# Fitting a minibinder to an NmrA family regulator

The target, an NmrA family transcriptional regulator from Actinomycetes: MGRLGARTAGRRRPFGDVGVPVIDPADIAEVAAACLLDDRHHGGVYELTGPETITPRGQTEAIAAALGSPVRFHDLTRAEARAAMARSMPVELADDTLDILGSPSPAEVRVSPDVRRVLGRDPRPFADWTARHVAAFR

The starting binder, 66 residues long: GKSLKEKYKEIVLEILESEIQTKEEVKEYFEKKVDEEEFKKFKKKIGKPIILNLLKKRLIIKYLLS

A model of the two together, with the target as the first chain:
């Protein structure tokens, strides 16, 4: 299941220099499991983020480091990204996603303490995610 | 074997990696994966804001990580 092949086609992403604090899905799952098992988290609205902002270009650099070889980055226009996303999702959803990726609000760029508050540990950084998933980029 | 924590972590990861989009679909998925007594205990928790916020963020995460 190579995610197509950062090794062969490079990474094609819009807004290459806009950073958001990407959350590892494993941390989302741990928080959700904690909330299902423990009533101490009653009624809370949590914002789940990774430990630091990272740009699509920075993600590509982390993947290249994990692979041990360079990975090209292709900074798509919004229109190019929208067309690519529409192949696999409704265009309204693509537009909502692109709004966040290109013009995140202050709340969307803020690094949140909520993973630490719920789990008692810092959230996993993107580099940890790349290490676990590096095979998908070969 | 698996602890309840690991069981529920796995279920949530499966949801995040799937095409499930709605609270109702999330509840249906849990109902299939847990026994009747577990489901009764947790079904109102599945609809809580934290679970719903996960679904809103999932598409951004799948796009960025794919």
């Amino acid at each position: 299941m190579g995610r197509l092949g950062a090794r062969t086609a490079g990474r094609r992403r819009p807004f290459g220099d806009v950073g958001v604090p990407v959350i590892d899905p494993a941390d989302i799952a741990e928080v959700a499991a904690a909330c299902l098992l423990d009533d101490r988290h009653h009624g809370g609205v949590y914002e789940l983020t990774g430990p630091e902002t990272i740009t699509p270009r920075g993600q590509t650099e982390a993947i290249a480091a994990a692979l041990g070889s360079p990975v090209r980055f292709h900074d798509l226009t919004r229109a190019e990204a929208r067309a690519a996303m529409a192949r696999s999702m409704p265009v309204e959803l693509a537009d909502d996603t692109l709004d966040i990726l290109g013009s995140p609000s202050p709340a969307e760029v803020r690094v949140s303490p909520d993973v630490r508050r719920v789990l008692g540990r810092d959230p996993r950084p993107f580099a940890d995610w790349t290490a676990r998933h590096v095979a998908a980029f070969r | 074997g698996k602890s309840l924590k690991e069981k529920y972590k796995e279920i949530v990861l499966e949801i995040l990696e799937s095409e499930i989009q709605t609270k109702e679909e999330v509840k249906e998925y849990f109902e299939k994966k847990v026994d009747e007594e577990e489901f009764k205990k947790f079904k109102k928790k599945i609809g809580k804001p934290i679970i719903l916020n996960l679904l809103k963020k999932r598409l951004i995460i799948k796009y960025l990580l794919s």

The site centres on the target helix running from P25 to L37. Binder helix 1 lies along it, helices 2 and 3 meet target L36, and helix 4 stretches from target V45 to a loop and strand around V22, R11 and R13. All structures and effects here are computed predictions, untested by experiment.

Each mutant is compared with the parent, the best design so far. Swaps always refer to binder residues.

## The C-terminal end and helix 1

What do L4M, L16I, L65V and S66N do together? They are predicted to weaken binding. In the parent, L4 touches target L37, L16 meets target P25 and I28, and L65 rests against target P25, F126 and W129. Valine may be too short for that aromatic patch, but the mutant cannot be placed reliably, so the cause stays open.

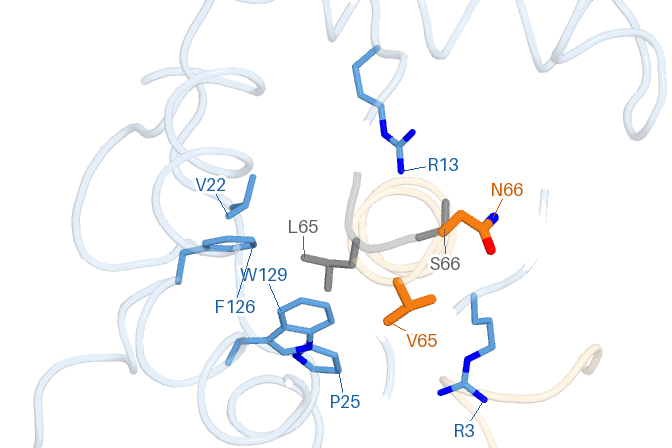
L65V and S66N near target R13, P25, F126 and W129, with old side chains gray, new ones orange and target residues blue. Each close-up shows one of several predicted models, with close polar atoms joined by dashes; the description keeps to bonds found in a majority of the models.

How does a mutant with L13E, K45R, Y63F and S66Q fare? Predicted binding is much weaker, and its position on the target is uncertain. The parent's L13 covers target P25 and A29, a nonpolar surface that probably suits glutamate poorly. Y63 also loses its hydroxyl near target M85 and L101, but no swap can be singled out.

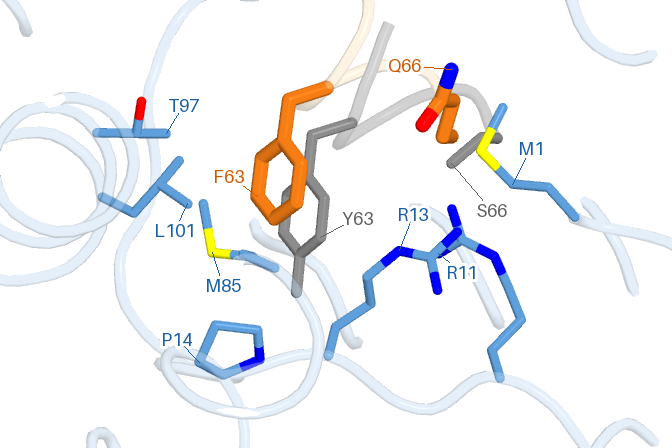
Y63F and S66Q beside target R11, R13, P14, M85 and L101.

What about I46V with S66W? The pair is expected to reduce affinity. Position 46 only grazes target L36 either way. The backbone of S66 hydrogen-bonds to target R11 and R13, whereas W66 keeps only the R13 bond, perhaps because its bulk shifts the chain end. The salt bridge from K57 to target E47 also disappears.

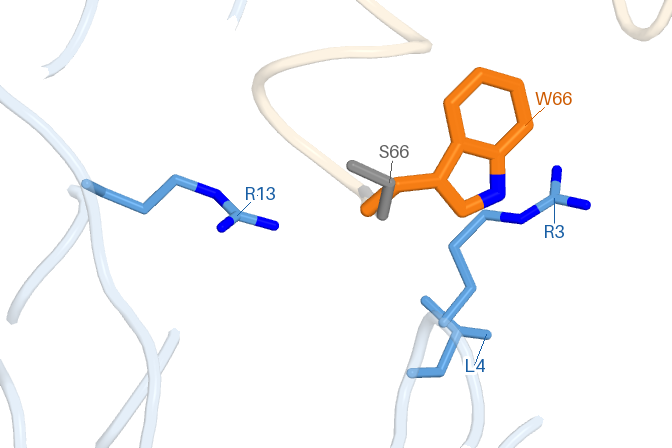
S66W with target R3, L4 and R13.

What follows from K9E, L16V, L52K and L59K? They are predicted to strengthen binding, and this mutant becomes the parent. E9 removes a positive charge near target R124, which may help, although it now meets the like-charged target E30. V16 keeps target P25 but loses I28, K59 still touches target L93, and position 52 makes no lasting contact. The credit belongs to the set.

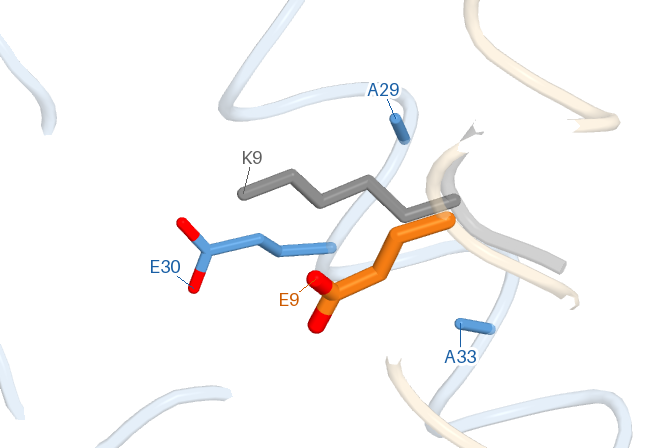
K9E beside target A29, E30 and A33.

## Helices 3 and 4

Does P49G matter? Predicted binding is essentially unchanged, so the parent stays. Proline brushes target V45 and glycine brushes target G44, leaving little contact to gain or lose.

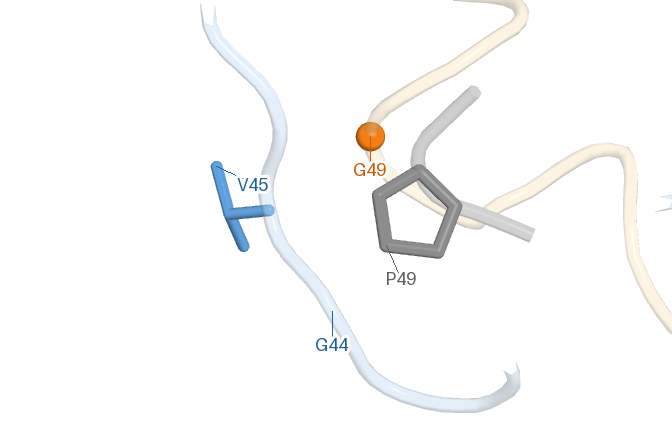
P49G next to target G44 and V45.

What does K45F do alone? It is expected to enhance affinity and is carried forward. Lysine touches target L36, hydrogen-bonds to its backbone and forms a salt bridge with target D39. Phenylalanine gives up both polar links to lie against target C35, L36 and H42, while Y63 gains target T97. Covering this patch with a ring appears to be worth more than polar bonds for which water competes.

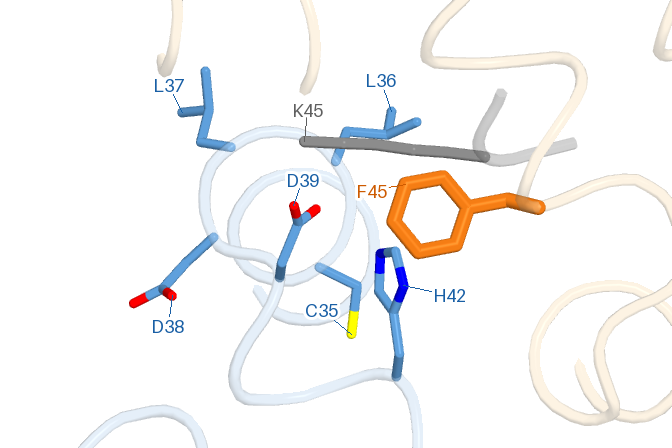
K45F among target C35, L36, D39 and H42.

How do L13D, I60E, Y63F and S66Q compare with this parent? They are predicted to weaken binding greatly, with no dependable arrangement of the complex. The parent's L13 touches target P25, and its I60 touches target T97 and I100. Carboxylates are costly to remove from water, so they plausibly suit neither spot, though the other swaps may contribute.

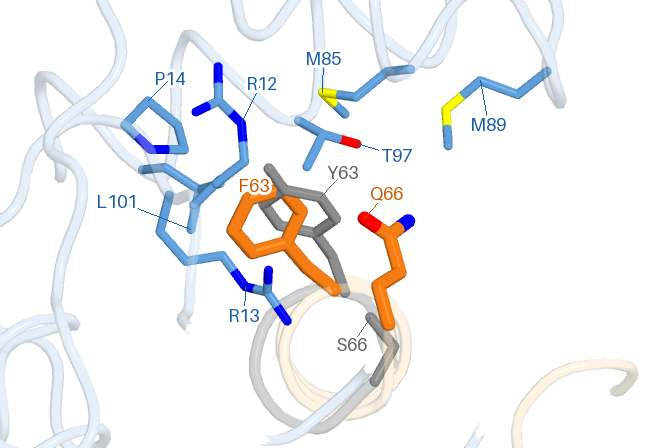
Y63F and S66Q near target R13, P14, M85, T97 and L101.

What is the effect of I61M? Predicted binding is much weaker. Isoleucine contacts target I23 and P25, while methionine retains only P25. In this parent, the branched side chain seems to fill the space better than a flexible one, and a new contact between P49 and target V45 does not compensate.

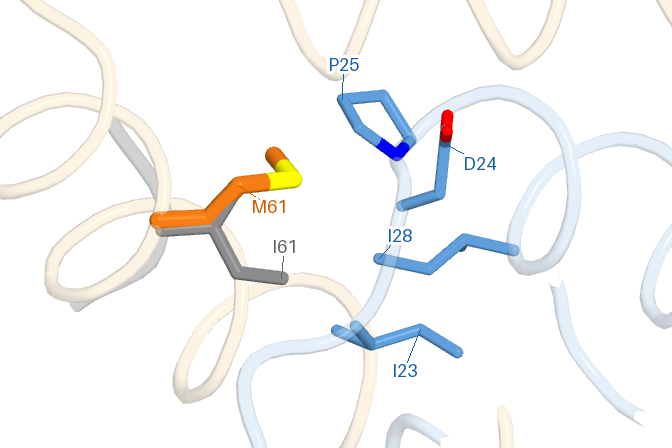
I61M beside target I23, P25 and I28.

What happens with K5N, F45K, L65K and S66Q? The combination is expected to reduce affinity sharply, and no trustworthy pose emerges. F45K undoes a favorable swap, and L65K puts a charge where leucine meets target P25, F126 and W129. Both are likely costs, and K5's contact with target L37 may suffer too.

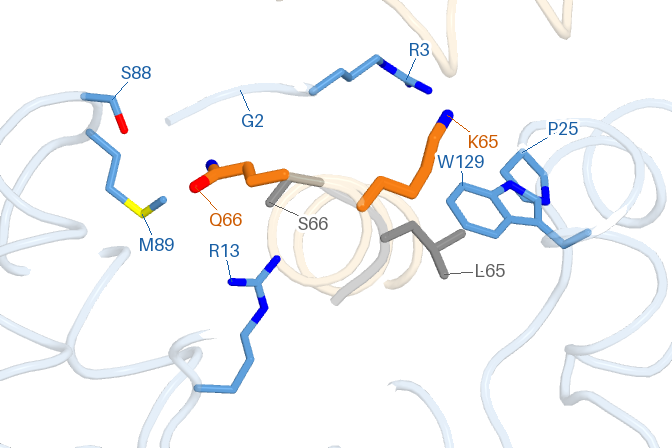
L65K and S66Q with target R3, R13, P25 and W129.

## The faces of helices 1 and 4

Where do V12I, K43R, K57S and L64I lead? Predicted binding is stronger, and all four pass into the parent. I12 adds target I28 to its contacts with A29 and A32. Position 64 moves from target L101 to Q59, F126, W129 and F137, adding a backbone hydrogen bond to target R13. R43 makes no steady contact, and S57 loses the salt bridge to target E47, while N53 gains a bond to the backbone of target L48. The new contacts may together outweigh the lost bridge.

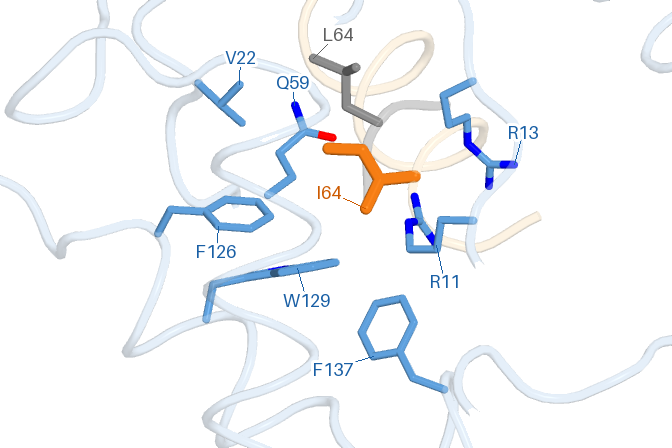
L64I among target R11, R13, Q59, F126, W129 and F137.

What comes of E9F with N53D? They are predicted to weaken binding. F9 removes a like-charge pairing with target E30 and reaches target A26. D53 keeps the bond to target L48 but sets a negative charge beside target E47. That repulsion may be responsible, along with lost contacts such as I12 with target I28.

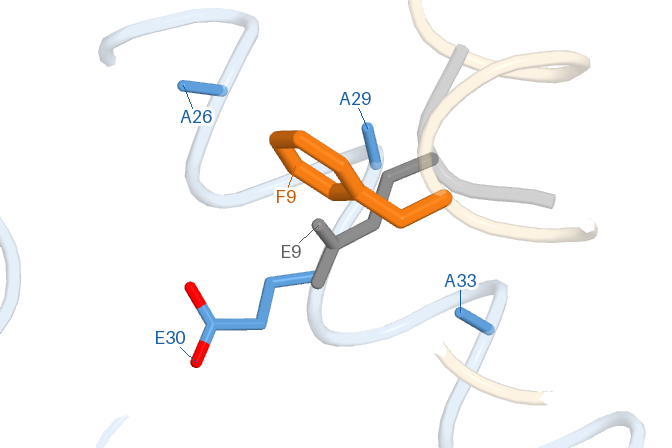
E9F near target A26, A29 and E30.

And I12W with K59L? This mutant is expected to reduce affinity. Tryptophan trades target I28 for A33, and N53 loses its bond to target L48, suggesting that the large ring shifts the binder. L59 still touches target L93 but cannot keep lysine's salt bridge to target D96. Either swap could be at fault.

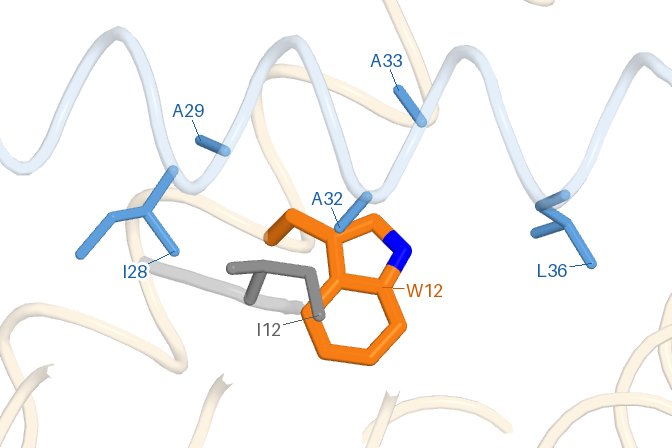
I12W along target I28, A29, A32 and A33.

How do Q21M and I61V fare? Predicted binding is far weaker. Q21 has only a glancing contact with target L93 to lose. Valine, a carbon shorter than isoleucine, keeps target P25 but no longer reaches W129, and helix 1 rearranges its contacts. An underfilled space at 61 is plausible, though the pair does not isolate it.

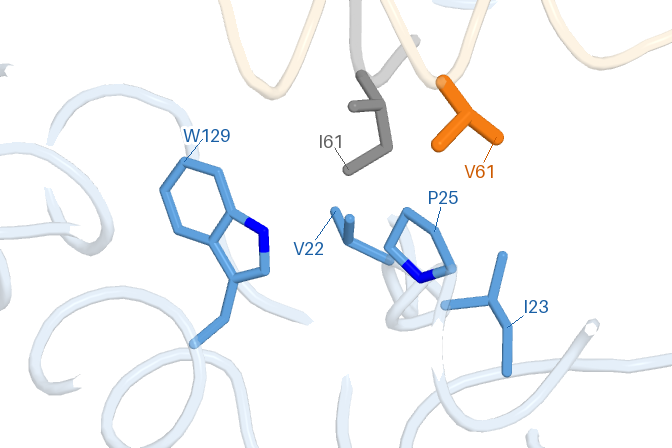
I61V with target V22, I23, P25 and W129.

What do E9Q, K41G, L54K and S66G bring? They are predicted to weaken binding severely, and the mutant's placement is unreliable. In the parent, L54 sits against target I28, where a charge would probably be unwelcome. Glycine at 41 may also loosen helix 3, even though K41 hardly reaches target L36.

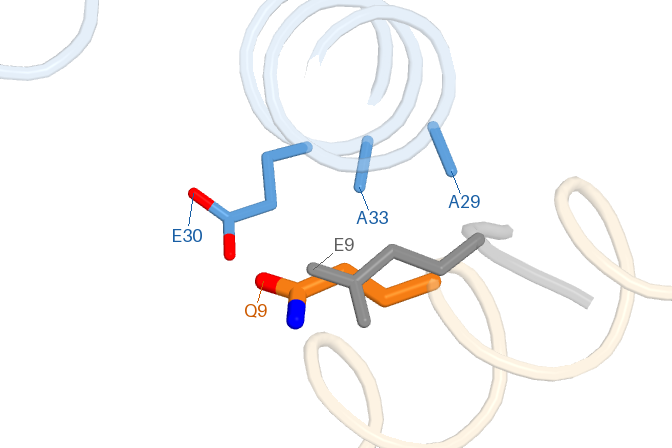
E9Q beside target A29, E30 and A33.

What if K44D accompanies K59L? The pair is expected to reduce affinity greatly. Salt bridges vanish between K44 and target D39 and between K59 and target D96, while I50 slips from target V31 and A32 to Y46. Both mutants carrying K59L lose ground, which suggests that lysine is useful there, but neither tests it alone.

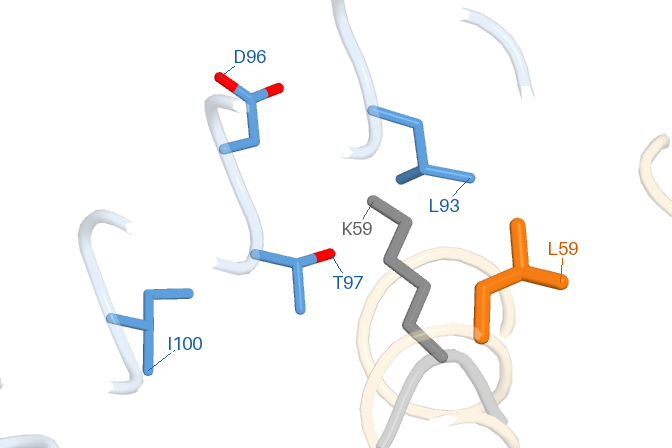
K59L near target L93, D96, T97 and I100.

## Helix 4 between target I23 and E47

What is the result of L54I with S57K? They are predicted to strengthen binding, making a new parent. I54 touches target I28 just as leucine does. The restored K57 forms a salt bridge with target E47 and a hydrogen bond to the backbone of target L48, both missing with the short serine. Lysine is the likelier source of the gain, although helix 1 contacts also shift.

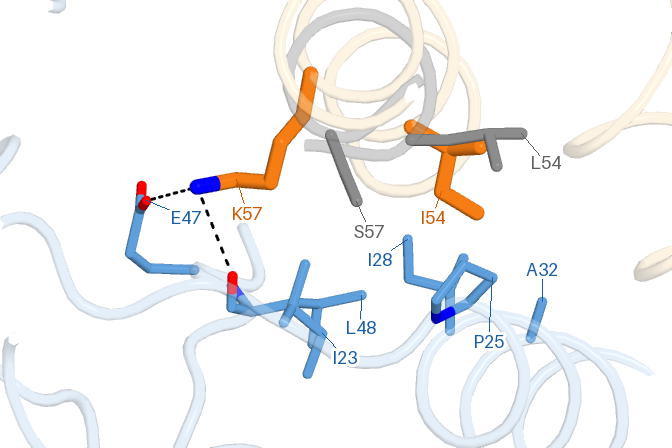
S57K and L54I with target I28, E47 and L48.

How do P49G and I61M behave together? Predicted binding is weaker. Proline now rests on target V45, a contact that glycine loses, and K41 leaves target L36. M61 keeps target I23 and P25 and adds V22, so the contacts point more toward position 49.

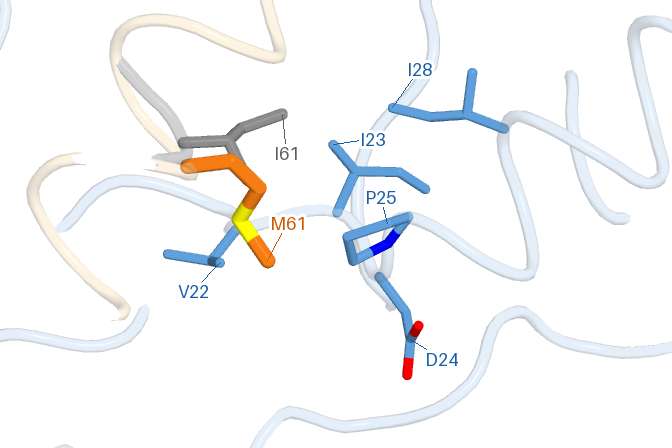
I61M among target V22, I23 and P25.

What does I61M alone do in this parent? Predicted binding is about the same, and I61 stays. Methionine holds target P25 and exchanges I23 for I28. That replacement contact may be why it is tolerated here, unlike in the earlier parent. The comparison also implicates P49G in the preceding loss, despite its earlier neutrality: a swap's effect depends on its surroundings.

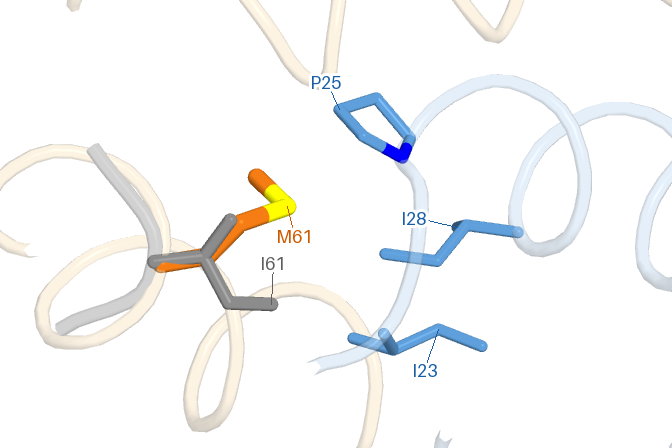
I61M next to target I23, P25 and I28.

What about L13V, F45M, I50V and N53H? They are expected to reduce affinity by a wide margin. V13 only skims target P25, M45 keeps target L36 but loses A32 and C35, and V50 leaves target V31 and Y46 for A32. H53 preserves the bond to the backbone of target Y46. Shrinking several nonpolar side chains at once probably loosens the fit.

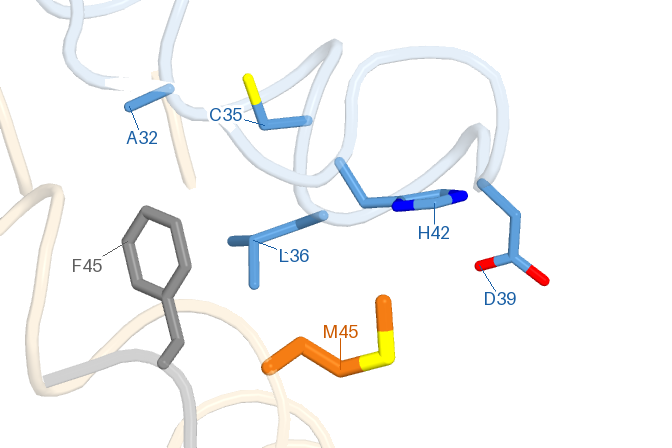
F45M beside target A32, C35 and L36.

## The whole interface

The best design is the parent produced by L54I and S57K: GKSLKEKYEEIILEIVESEIQTKEEVKEYFEKKVDEEEFKKFRKFIGKPIIKNILKKRKIIKYILS

Its predicted binding is far stronger than that of the starting binder, and its interface is modelled with confidence. It carries K9E, V12I, L16V, K43R, K45F, L52K, L54I, L59K and L64I. Here I64 lies against target V22 and L101, so its earlier aromatic contacts are not a fixed feature.

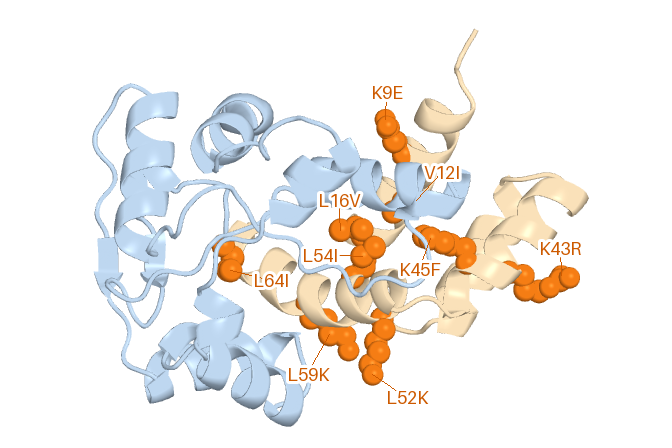
The final complex, with the target pale blue, the binder pale orange and side chains that differ from the start as orange spheres.

The predictions favor a close nonpolar fit along the target helix. The clearest preference is for phenylalanine at binder position 45, over target C35 and L36, with Y8, F30 and F42 also gathered around L36. Medium-sized aliphatic residues at 12, 13, 50 and 54 cover the target from P25 to A33. Toward the binder's end, isoleucine is the most dependable choice at 61, Y63 and L65 cover hydrophobic patches, and the backbone of residues 63, 64 and 66 bonds to target R11 and R13.

Around this core, the predictions favor lysine near target acids: K57 by E47, and more tentatively K44 by D39 and K59 by D96. They argue against charges at binder positions 13, 54, 60 and 65, an acid at 53, tryptophan at 12 or 66, and smaller side chains at 13, 50, 61 or 65. These cautions come from swaps made in groups, so each is less certain than the preference for F45.